Student: The target is the iron-binding zinc finger CDGSH type domain-containing protein from Actinomycetes.

Target sequence: MTETAPRPAAPRPTDVTVTACPDGPLLVRGPARILGPDGEPVARHRPTVALCRCGGTAIAPWCDGTHKVNGYRSPETLAADDD

Starting antibody Fv: VH: QVQLQESGAELVRPGASVKLSCKASGYSITSYPMNWVKQRPGQGLEWIGNIYPHLDKTNYNQKFKDKATLTVDKSSNTAYIQLSSPTSEDSAVYYCTRQGYDDEYWGQGTTLTVSA VL: DIQLTQSPALMSASPGEKVTMTCSASSSIYFVYWYQQKPRSSPKPWIYLTDDLASGVPARFSGSGSGTSYSLTISSMEAEDAATYYCQQNLTLPDTFGGGTKLELK

Predicted complex (target, then binder):
Amino acid sequence: MTETAPRPAAPRPTDVTVTACPDGPLLVRGPARILGPDGEPVARHRPTVALCRCGGTAIAPWCDGTHKVNGYRSPETLAADDD
Amino acid sequence: QVQLQESGAELVRPGASVKLSCKASGYSITSYPMNWVKQRPGQGLEWIGNIYPHLDKTNYNQKFKDKATLTVDKSSNTAYIQLSSPTSEDSAVYYCTRQGYDDEYWGQGTTLTVSA
Amino acid sequence: DIQLTQSPALMSASPGEKVTMTCSASSSIYFVYWYQQKPRSSPKPWIYLTDDLASGVPARFSGSGSGTSYSLTISSMEAEDAATYYCQQNLTLPDTFGGGTKLELK
């Protein structure tokens, strides 16, 4: 399945997309506010950020790549393995 | 400001083990994995491996598993790569890099020359 | 392991030309990083997560792609863009780099 991303000429500046990377983070593209457990915004340094799903990151809520080494398996990957 | 300062150029004889360093400033080395990358003259980039200090876990490209040993010293905020039994094939620039899915930082590179 | 194949290995462009280079993955991935490297310099992060330009990268650069096919585009070549560009996948171990595309000023 080879599909290129939408061309840059079709911008929707208020669109937020969240992509689940199998066995990895959620990628957030667009102007979403990320709030900590206290309800306060967490500093966001890039227009695209990665949120931890594996629970092992040293820099919550951000992904630091720990999913690559802690054996994390996302639900979609586990479902595919069972068929 | 995050900076990765690598050790100076090394000239070694074949077989003489060598240890290169990468001192981090502006953040704690335990907060991010540290990666090492090799580049031979006129050639591309090869990922050697990384270390996750908060997990005490190292991962190696299979090509380098018997060549490189990655360590950190948390008290000095410094990462190391040790190369065993160097040969001319190990002559290259070695980069340390803090890679995550946010801003990324690279050291300036250490040139290793293994003399004949 | 995921192999990244960059095409072309070598290309040239005149000032003002549109440049497109590709990075193909041996299996589906979700993003690539791009690096610019000039002689005697360390690689510089250029594009994060497929399409997010690193600080200081001119707006004439863009990245796109999904699945197994990714590209870096320069809308209008400038002399300073002559360099070697590498793609990288760093989602799964082992991390891998493409072989590079050397872009020369014609």
């Amino acid at each position: 399945m080879t599909e290129t991303a939408p061309r840059p000429a079709a911008p929707r500046p208020t669109d937020v997309t969240v992509t689940a990377c199998p066995d990895g983070p959620l990628l957030v593209r667009g102007p979403a506010r990320i709030l900590g457990p206290d309800g306060e915004p967490v500093a966001r340094h890039r227009p695209t950020v990665a949120l931890c799903r594996c629970g092992g990151t040293a820099i919550a809520p951000w992904c630091d790549g720990t999913h690559k080494v802690n054996g994390y398996r996302s639900p979609e990957t586990l479902a595919a393995d069972d068929d | 400001q995050v900076q990765l300062q690598e050790s100076g150029a090394e000239l070694v004889r074949p077989g003489a083990s060598v240890k290169l360093s990468c001192k981090a400033s502006g953040y704690s080395i335990t907060s991010y994995p540290m990666n090492w990358v090799k580049q031979r003259p006129g050639q591309g980039l090869e990922w050697i491996g990384n270390i996750y200090p908060h997990l005490d876990k190292t991962n190696y490209n299979q090509k380098f598993k018997d060549k490189a040993t990655l360590t950190v010293d948390k008290s000095s905020n410094t990462a190391y790569i040790q190369l065993s039994s160097p040969t001319s094939e190990d002559s290259a620039v070695y980069y340390c890099t803090r890679q995550g899915y946010d801003d990324e930082y690279w050291g300036q590179g250490t040139t290793l020359t293994v003399s004949a | 392991d995921i192999q990244l194949t960059q095409s072309p290995a070598l290309m040239s462009a005149s000032p003002g030309e549109k440049v497109t280079m590709t990075c193909s993955a041996s299996s589906s991935i979700y993003f690539v990083y791009w690096y610019q490297q000039k002689p005697r310099s360390s690689p510089k992060p250029w594009i994060y997560l497929t399409d997010d330009l690193a600080s200081g990268v001119p707006a004439r650069f863009s990245g796109s792609g999904s699945g197994t096919s990714y590209s870096l585009t320069i809308s209008s070549m400038e002399a300073e863009d002559a360099a070697t560009y590498y793609c990288q996948q760093n989602l799964t171990l082992p991390d891998t780099f493409g072989g590079g595309t050397k872009l020369e000023l014609k």

All structures and binding outcomes here are computed predictions, not assay results.

What does L:Asp52→Ser/L:Leu91→Phe do, numbering each chain sequentially, with H: for heavy and L: for light?

Tutor: Predicted binding is unchanged, so the start remains the running best. In CDR-L2, serine stays against target Arg46 but cannot form aspartate's salt bridge. In CDR-L3, phenylalanine loses leucine's backbone hydrogen bond to target His67. A new hydrogen bond from L:Asp51 to target Thr48 may compensate.

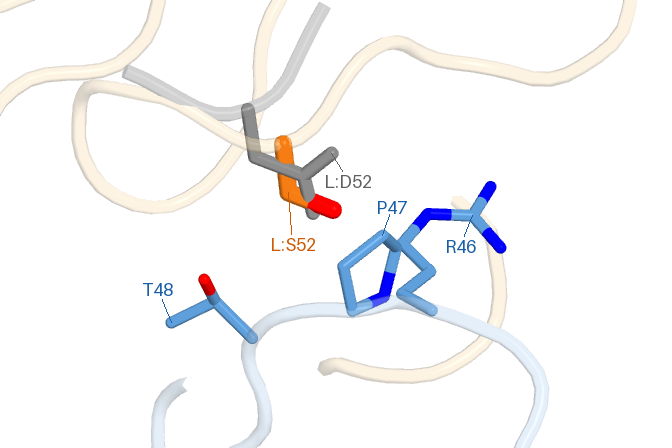
L:Asp52→Ser near target Arg46, Pro47 and Thr48, with the old side chain gray, the new one orange and the target blue. Here and below, any dashes link polar atoms that lie close in one sampled model; the text goes by what most predictions agree on, which may be fewer bonds.

Student: What about H:Asp102→Glu/L:Leu91→Phe?

Tutor: Computed binding goes up, and this becomes the running best. Aspartate in CDR-H3 only grazes target Arg46, whereas the longer glutamate reaches target Trp62. L:Phe91 lightly brushes the target, and L:Asp52 gains a hydrogen bond to target Thr48's backbone. Extra reach may help, but neither mutation is isolated.

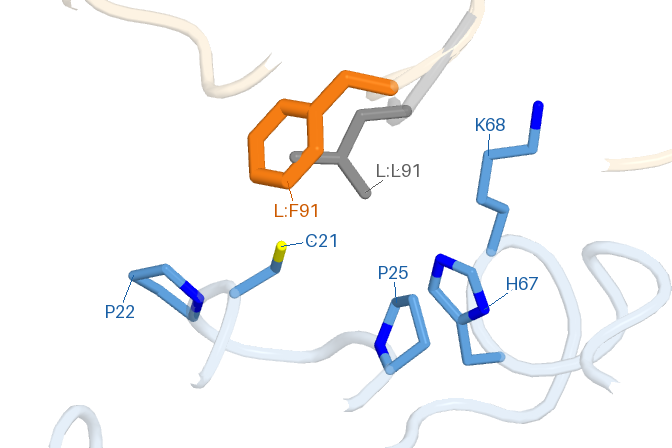
L:Leu91→Phe near target Cys21, Pro22, His67 and Lys68.

Student: And H:Tyr52→Gly/L:Leu53→Asp/L:Phe91→Ile/L:Leu93→Ala?

Tutor: Predicted binding is sharply reduced, with no reliable placement of the antibody. In the running best, H:Tyr52 in CDR-H2 lies against target Gly65 and Val69 and hydrogen-bonds to Gly65's backbone, while L:Leu93 leans on target Lys68. Shrinking both plausibly removes support, though the other mutations may contribute.

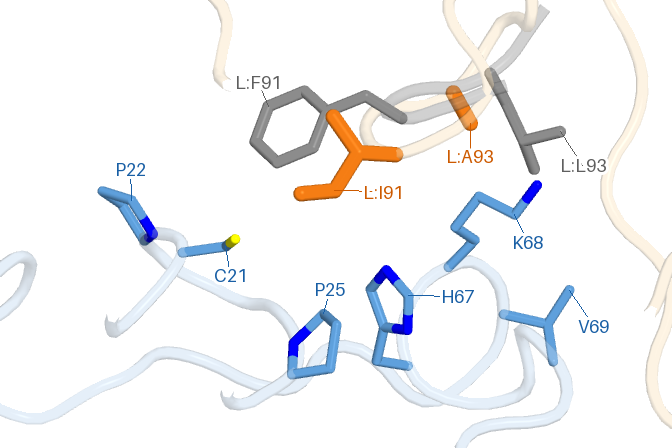
L:Phe91→Ile/L:Leu93→Ala near target Cys21, His67, Lys68 and Val69.

Student: How does H:Glu102→Arg/L:Leu49→Trp fare?

Tutor: It is predicted to be harmless, with no gain. Arginine keeps the contact with target Trp62, adds Ile59 and hydrogen-bonds to His45. Tryptophan in CDR-L2 retains the backbone hydrogen bond to target Arg29 and spreads onto Leu27 and Ala50. L:Phe31 loses target Leu27, however, so the bulk may merely redistribute contact.

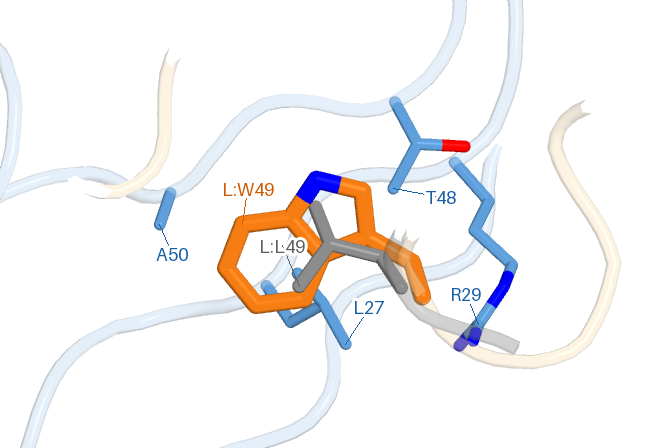
L:Leu49→Trp near target Leu27, Arg29, Thr48 and Ala50.

Student: What comes of L:Thr92→Ser/L:Leu93→Phe?

Tutor: Computed binding holds steady. In CDR-L3, serine gives up threonine's faint contact with target Lys68, while phenylalanine keeps leucine's hold on that lysine and adds target Val69. The ring seems to fit without offering an advantage.

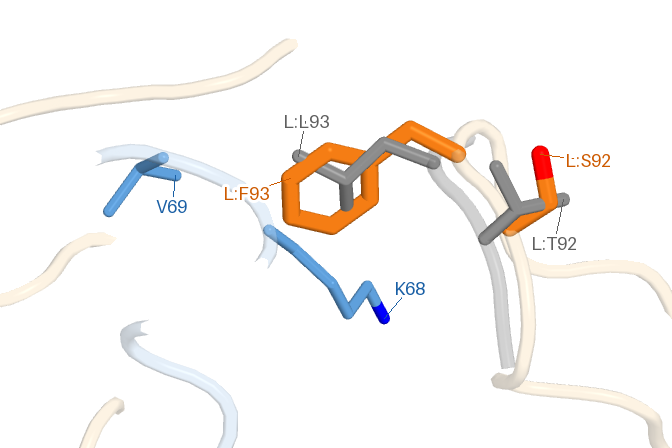
L:Thr92→Ser/L:Leu93→Phe near target Lys68 and Val69.

Student: And L:Asp52→Ser alone?

Tutor: It is expected to hurt. The salt bridge to target Arg46 and the hydrogen bond to target Thr48's backbone disappear, leaving serine simply resting on Thr48. Neighboring L:Leu53 also loses its backbone hydrogen bond to Arg46. In this setting, the acid appears to steady the loop.

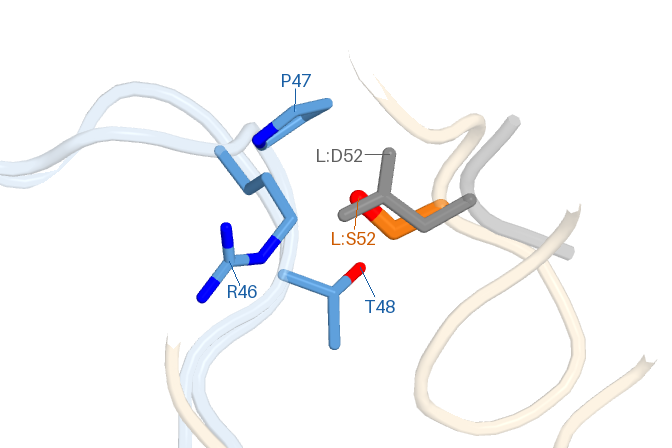
L:Asp52→Ser near target Arg46, Pro47 and Thr48.

Student: What happens with L:Leu53→Phe?

Tutor: Predicted binding is unchanged. This CDR-L2 position hydrogen-bonds to target Arg46 through its backbone, which phenylalanine does equally well, so the side chain probably matters little.

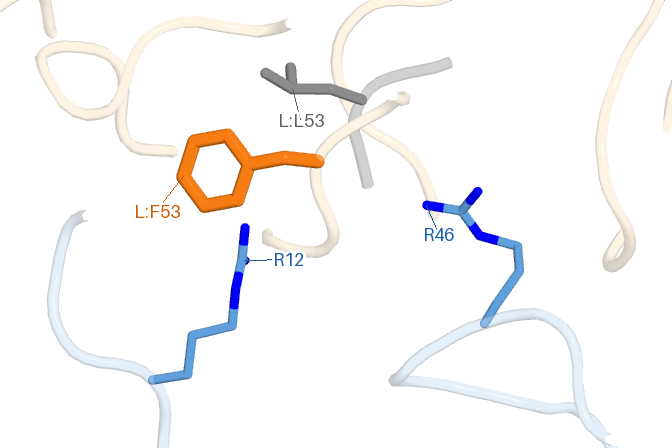
L:Leu53→Phe near target Arg12 and Arg46.

Student: How about H:Glu102→Asp/L:Tyr48→Arg?

Tutor: Computed binding stays level. The shorter aspartate loses target Trp62. Arginine replaces a framework tyrosine against target Arg46, bringing like charges together, but hydrogen-bonds to target Thr48's backbone as L:Asp52 lets go of it. Gains and losses may cancel.

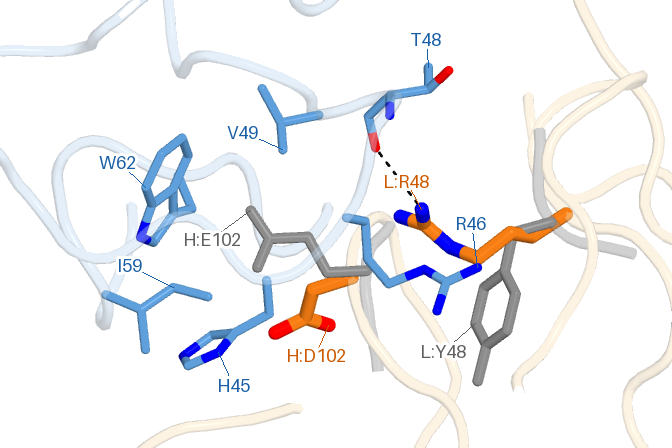
H:Glu102→Asp/L:Tyr48→Arg near target Arg46, Thr48 and Trp62.

Student: What does H:Tyr32→Lys/H:His54→Asn/H:Tyr101→Ala/H:Asp103→Gln do?

Tutor: It is predicted to destabilize the complex severely, leaving no trustworthy pose. Beforehand, H:Tyr101 in CDR-H3 nestles against target Ala50, Cys63 and His67, a surface alanine could hardly cover. That is a plausible cause, but H:Tyr32's contact with target Ile59 and H:His54's hydrogen bonds to target Gly56 and Thr66 are also at stake.

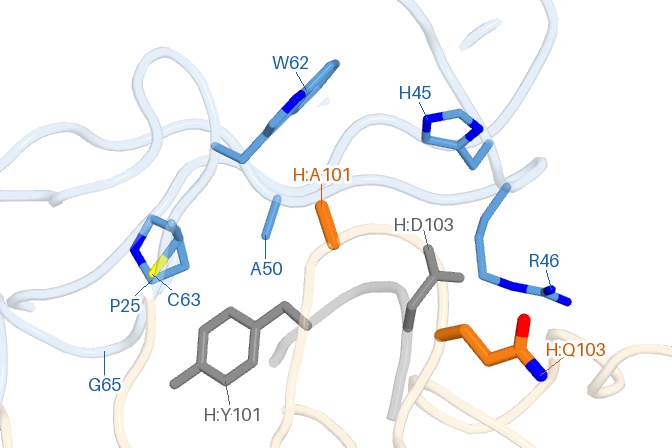
H:Tyr101→Ala/H:Asp103→Gln laid onto the earlier design's pose, near target Arg46, Ala50 and Cys63.

Student: And H:Gly100→Thr?

Tutor: Predicted binding is improved, giving a new running best. Glycine makes no lasting contact, whereas threonine lightly meets target Ile59 and Cys63, and H:Glu102 gains a hydrogen bond to target Ala50's backbone. With so little direct contact, the branched side chain may work by restraining CDR-H3.

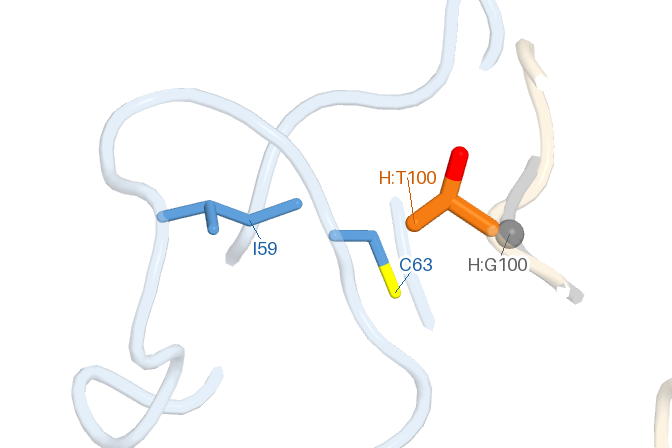
H:Gly100→Thr near target Ile59 and Cys63.

Student: What about L:Leu49→Tyr/L:Asp51→Asn?

Tutor: Computed binding goes down. Tyrosine keeps leucine's contacts and adds target Leu27, but asparagine turns the salt bridge with target Arg29 into a neutral hydrogen bond. L:Asp52 and L:Leu53 also lose their bonds to target Arg46. Since a tryptophan-bearing variant tolerates bulk at L:49, the lost charge is the likelier cause.

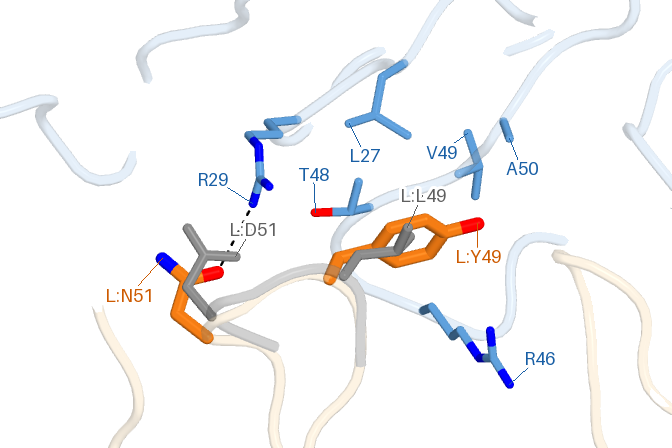
L:Leu49→Tyr/L:Asp51→Asn near target Leu27, Arg29 and Arg46.

Student: How does L:Asp95→Glu turn out?

Tutor: It is predicted to be neutral. Either acid at this CDR-L3 position forms a salt bridge with target Lys68, whose flexible side chain presumably accommodates both lengths.

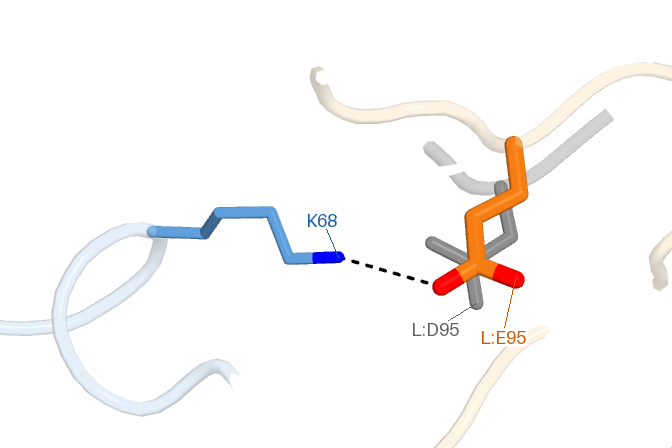
L:Asp95→Glu near target Lys68.

Student: And H:Tyr32→Leu/L:Asp52→Ser/L:Thr92→Ser/L:Asp95→Glu?

Tutor: This is predicted to stabilize the complex, and all four carry into the running best. In CDR-H1, leucine meets target Asp64 where tyrosine met Ile59. H:Thr100 also settles against Asp64, and H:Tyr101 gains contact with target Pro25 and a backbone-to-backbone hydrogen bond with Cys63. The mutations at L:92 and L:95 preserve their contacts.

A closer CDR-H3 fit may outweigh losing L:Asp52's salt bridge and H:His54's hydrogen bond to target Gly56. No single mutation can take credit, and L:Ser52 on its own is predicted to hurt in the earlier setting.

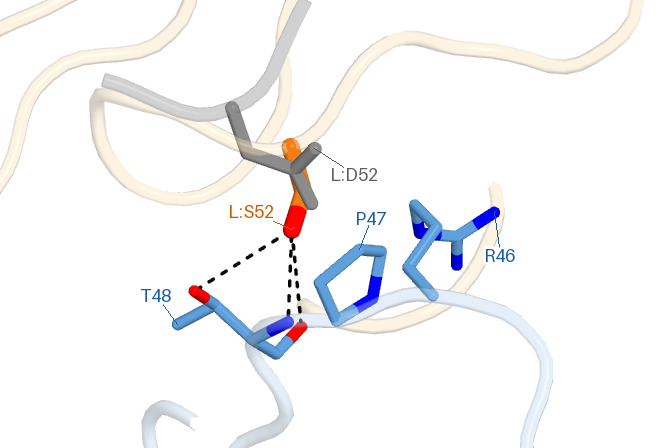
L:Asp52→Ser near target Arg46, Pro47 and Thr48.

Student: What comes of H:Glu102→Tyr/L:Leu53→Trp?

Tutor: Predicted binding is unchanged. Tyrosine gives up glutamate's salt bridge to target Arg46 and hydrogen bond to Ala50, but lies along Arg46, keeps Val49 and Trp62, and bonds to His45's backbone. Tryptophan reaches target Pro47. It looks like an even trade.

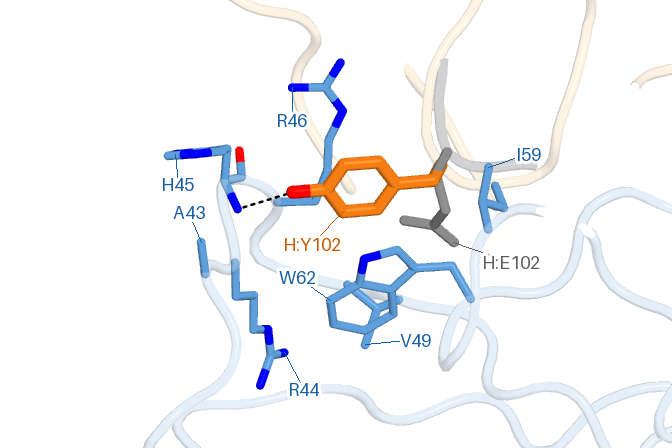
H:Glu102→Tyr near target His45, Arg46, Val49 and Trp62.

Student: How about H:Leu32→Ala/L:Phe31→Leu/L:Ser52→Glu/L:Leu93→Ile?

Tutor: Computed binding goes down steeply. Alanine loses target Asp64, and leucine in CDR-L1 loses target Cys21. Isoleucine keeps target Lys68, and glutamate hydrogen-bonds to target Thr48. Meanwhile H:Thr100 leaves target Ile59 and Asp64, and H:Tyr101 loses its backbone bond to Cys63. A loosened CDR-H3 may explain the drop, though no mutation is isolated.

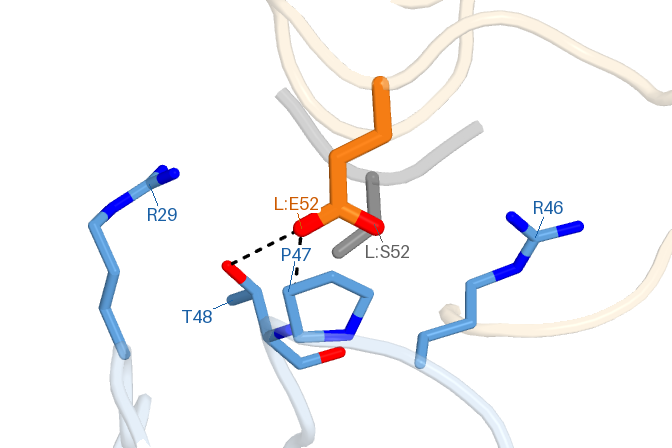
L:Ser52→Glu near target Arg29, Arg46, Pro47 and Thr48.

Student: And L:Asp51→Asn alone?

Tutor: It is predicted to be very harmful. Asparagine has nearly the same shape but no charge, so a hydrogen bond replaces the salt bridge to target Arg29, and the bond to target Thr48 goes. Farther away, H:Tyr101 loses target His67 and its backbone bond to Cys63. This suggests the charge pair helps position the whole antibody.

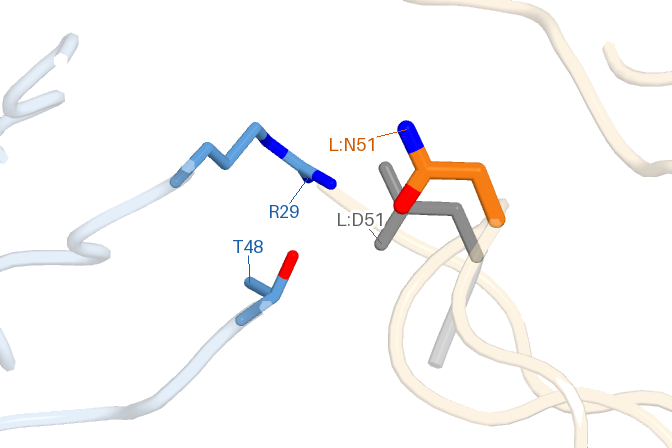
L:Asp51→Asn near target Arg29 and Thr48.

Student: What does H:His54→Lys/L:Glu95→Asp do?

Tutor: It is expected to help, and becomes the running best. Histidine only skims target Gly56 and Thr66 at this stage, whereas the longer lysine hydrogen-bonds to Gly56's backbone. Adjacent H:Leu55 gains target Thr66 and Asn70. Aspartate keeps the salt bridge to target Lys68, and since the two acids perform alike earlier, lysine is the likelier contributor.

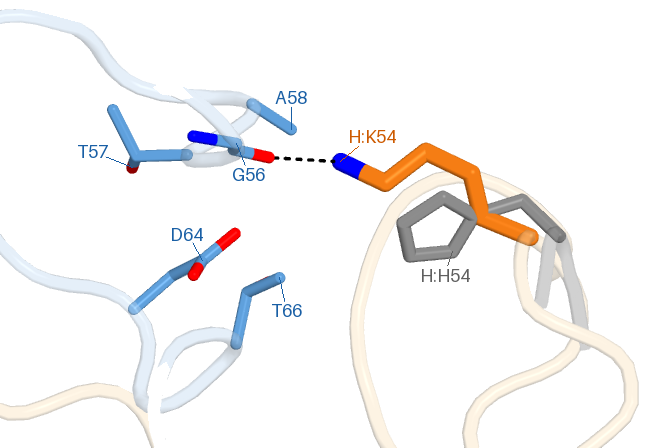
H:His54→Lys near target Gly56, Asp64 and Thr66.

Student: And L:Val32→Ile?

Tutor: Computed binding stays about the same, so the running best stands. Neither side chain at this CDR-L1 position holds a contact with the target. H:Leu32 loses target Ile59, without apparent cost.

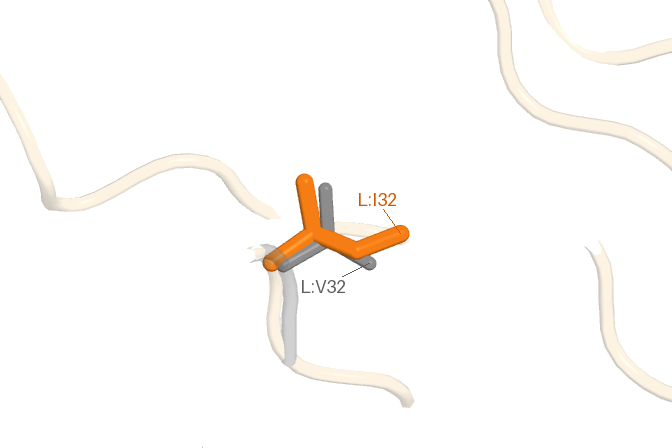
L:Val32→Ile, with no target residue close enough to draw.

Student: Which design comes out best overall?

Tutor: The one carrying H:Tyr32→Leu/H:His54→Lys/H:Gly100→Thr/H:Asp102→Glu/L:Asp52→Ser/L:Leu91→Phe/L:Thr92→Ser. Its predicted binding is greatly improved over the start, with moderate confidence in the modelled interface.

Final sequence: VH: QVQLQESGAELVRPGASVKLSCKASGYSITSLPMNWVKQRPGQGLEWIGNIYPKLDKTNYNQKFKDKATLTVDKSSNTAYIQLSSPTSEDSAVYYCTRQTYEDEYWGQGTTLTVSA VL: DIQLTQSPALMSASPGEKVTMTCSASSSIYFVYWYQQKPRSSPKPWIYLTDSLASGVPARFSGSGSGTSYSLTISSMEAEDAATYYCQQNFSLPDTFGGGTKLELK

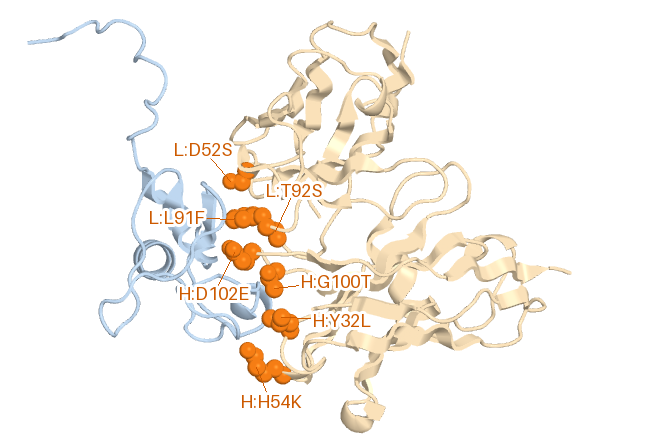
The final complex, with the target pale blue, the binder pale orange and side chains differing from the start as orange spheres.

Student: What does this target want from a binder?

Tutor: The predictions most clearly favor aspartate at L:51, facing target Arg29, and a small branched residue, threonine, over glycine at H:100. They also favor either acid at L:95 for target Lys68, and probably lysine at H:54 to reach target Gly56's backbone.

On evidence from combined mutations, they favor keeping the tyrosines at H:101, against target Cys63 and His67, and H:52, against target Gly65 and Val69. Medium or large hydrophobic side chains suit H:32, L:31, L:49 and L:93. H:102 accepts varied residues that reach target Trp62, while the value of an acid at L:52 depends on its surroundings.

Added bulk at L:49, L:53 or L:93 brings no predicted gain. Avoid neutralizing L:Asp51, stripping the contacting tyrosines down to glycine or alanine, or pulling CDR-H3 away from target Cys63 and Asp64.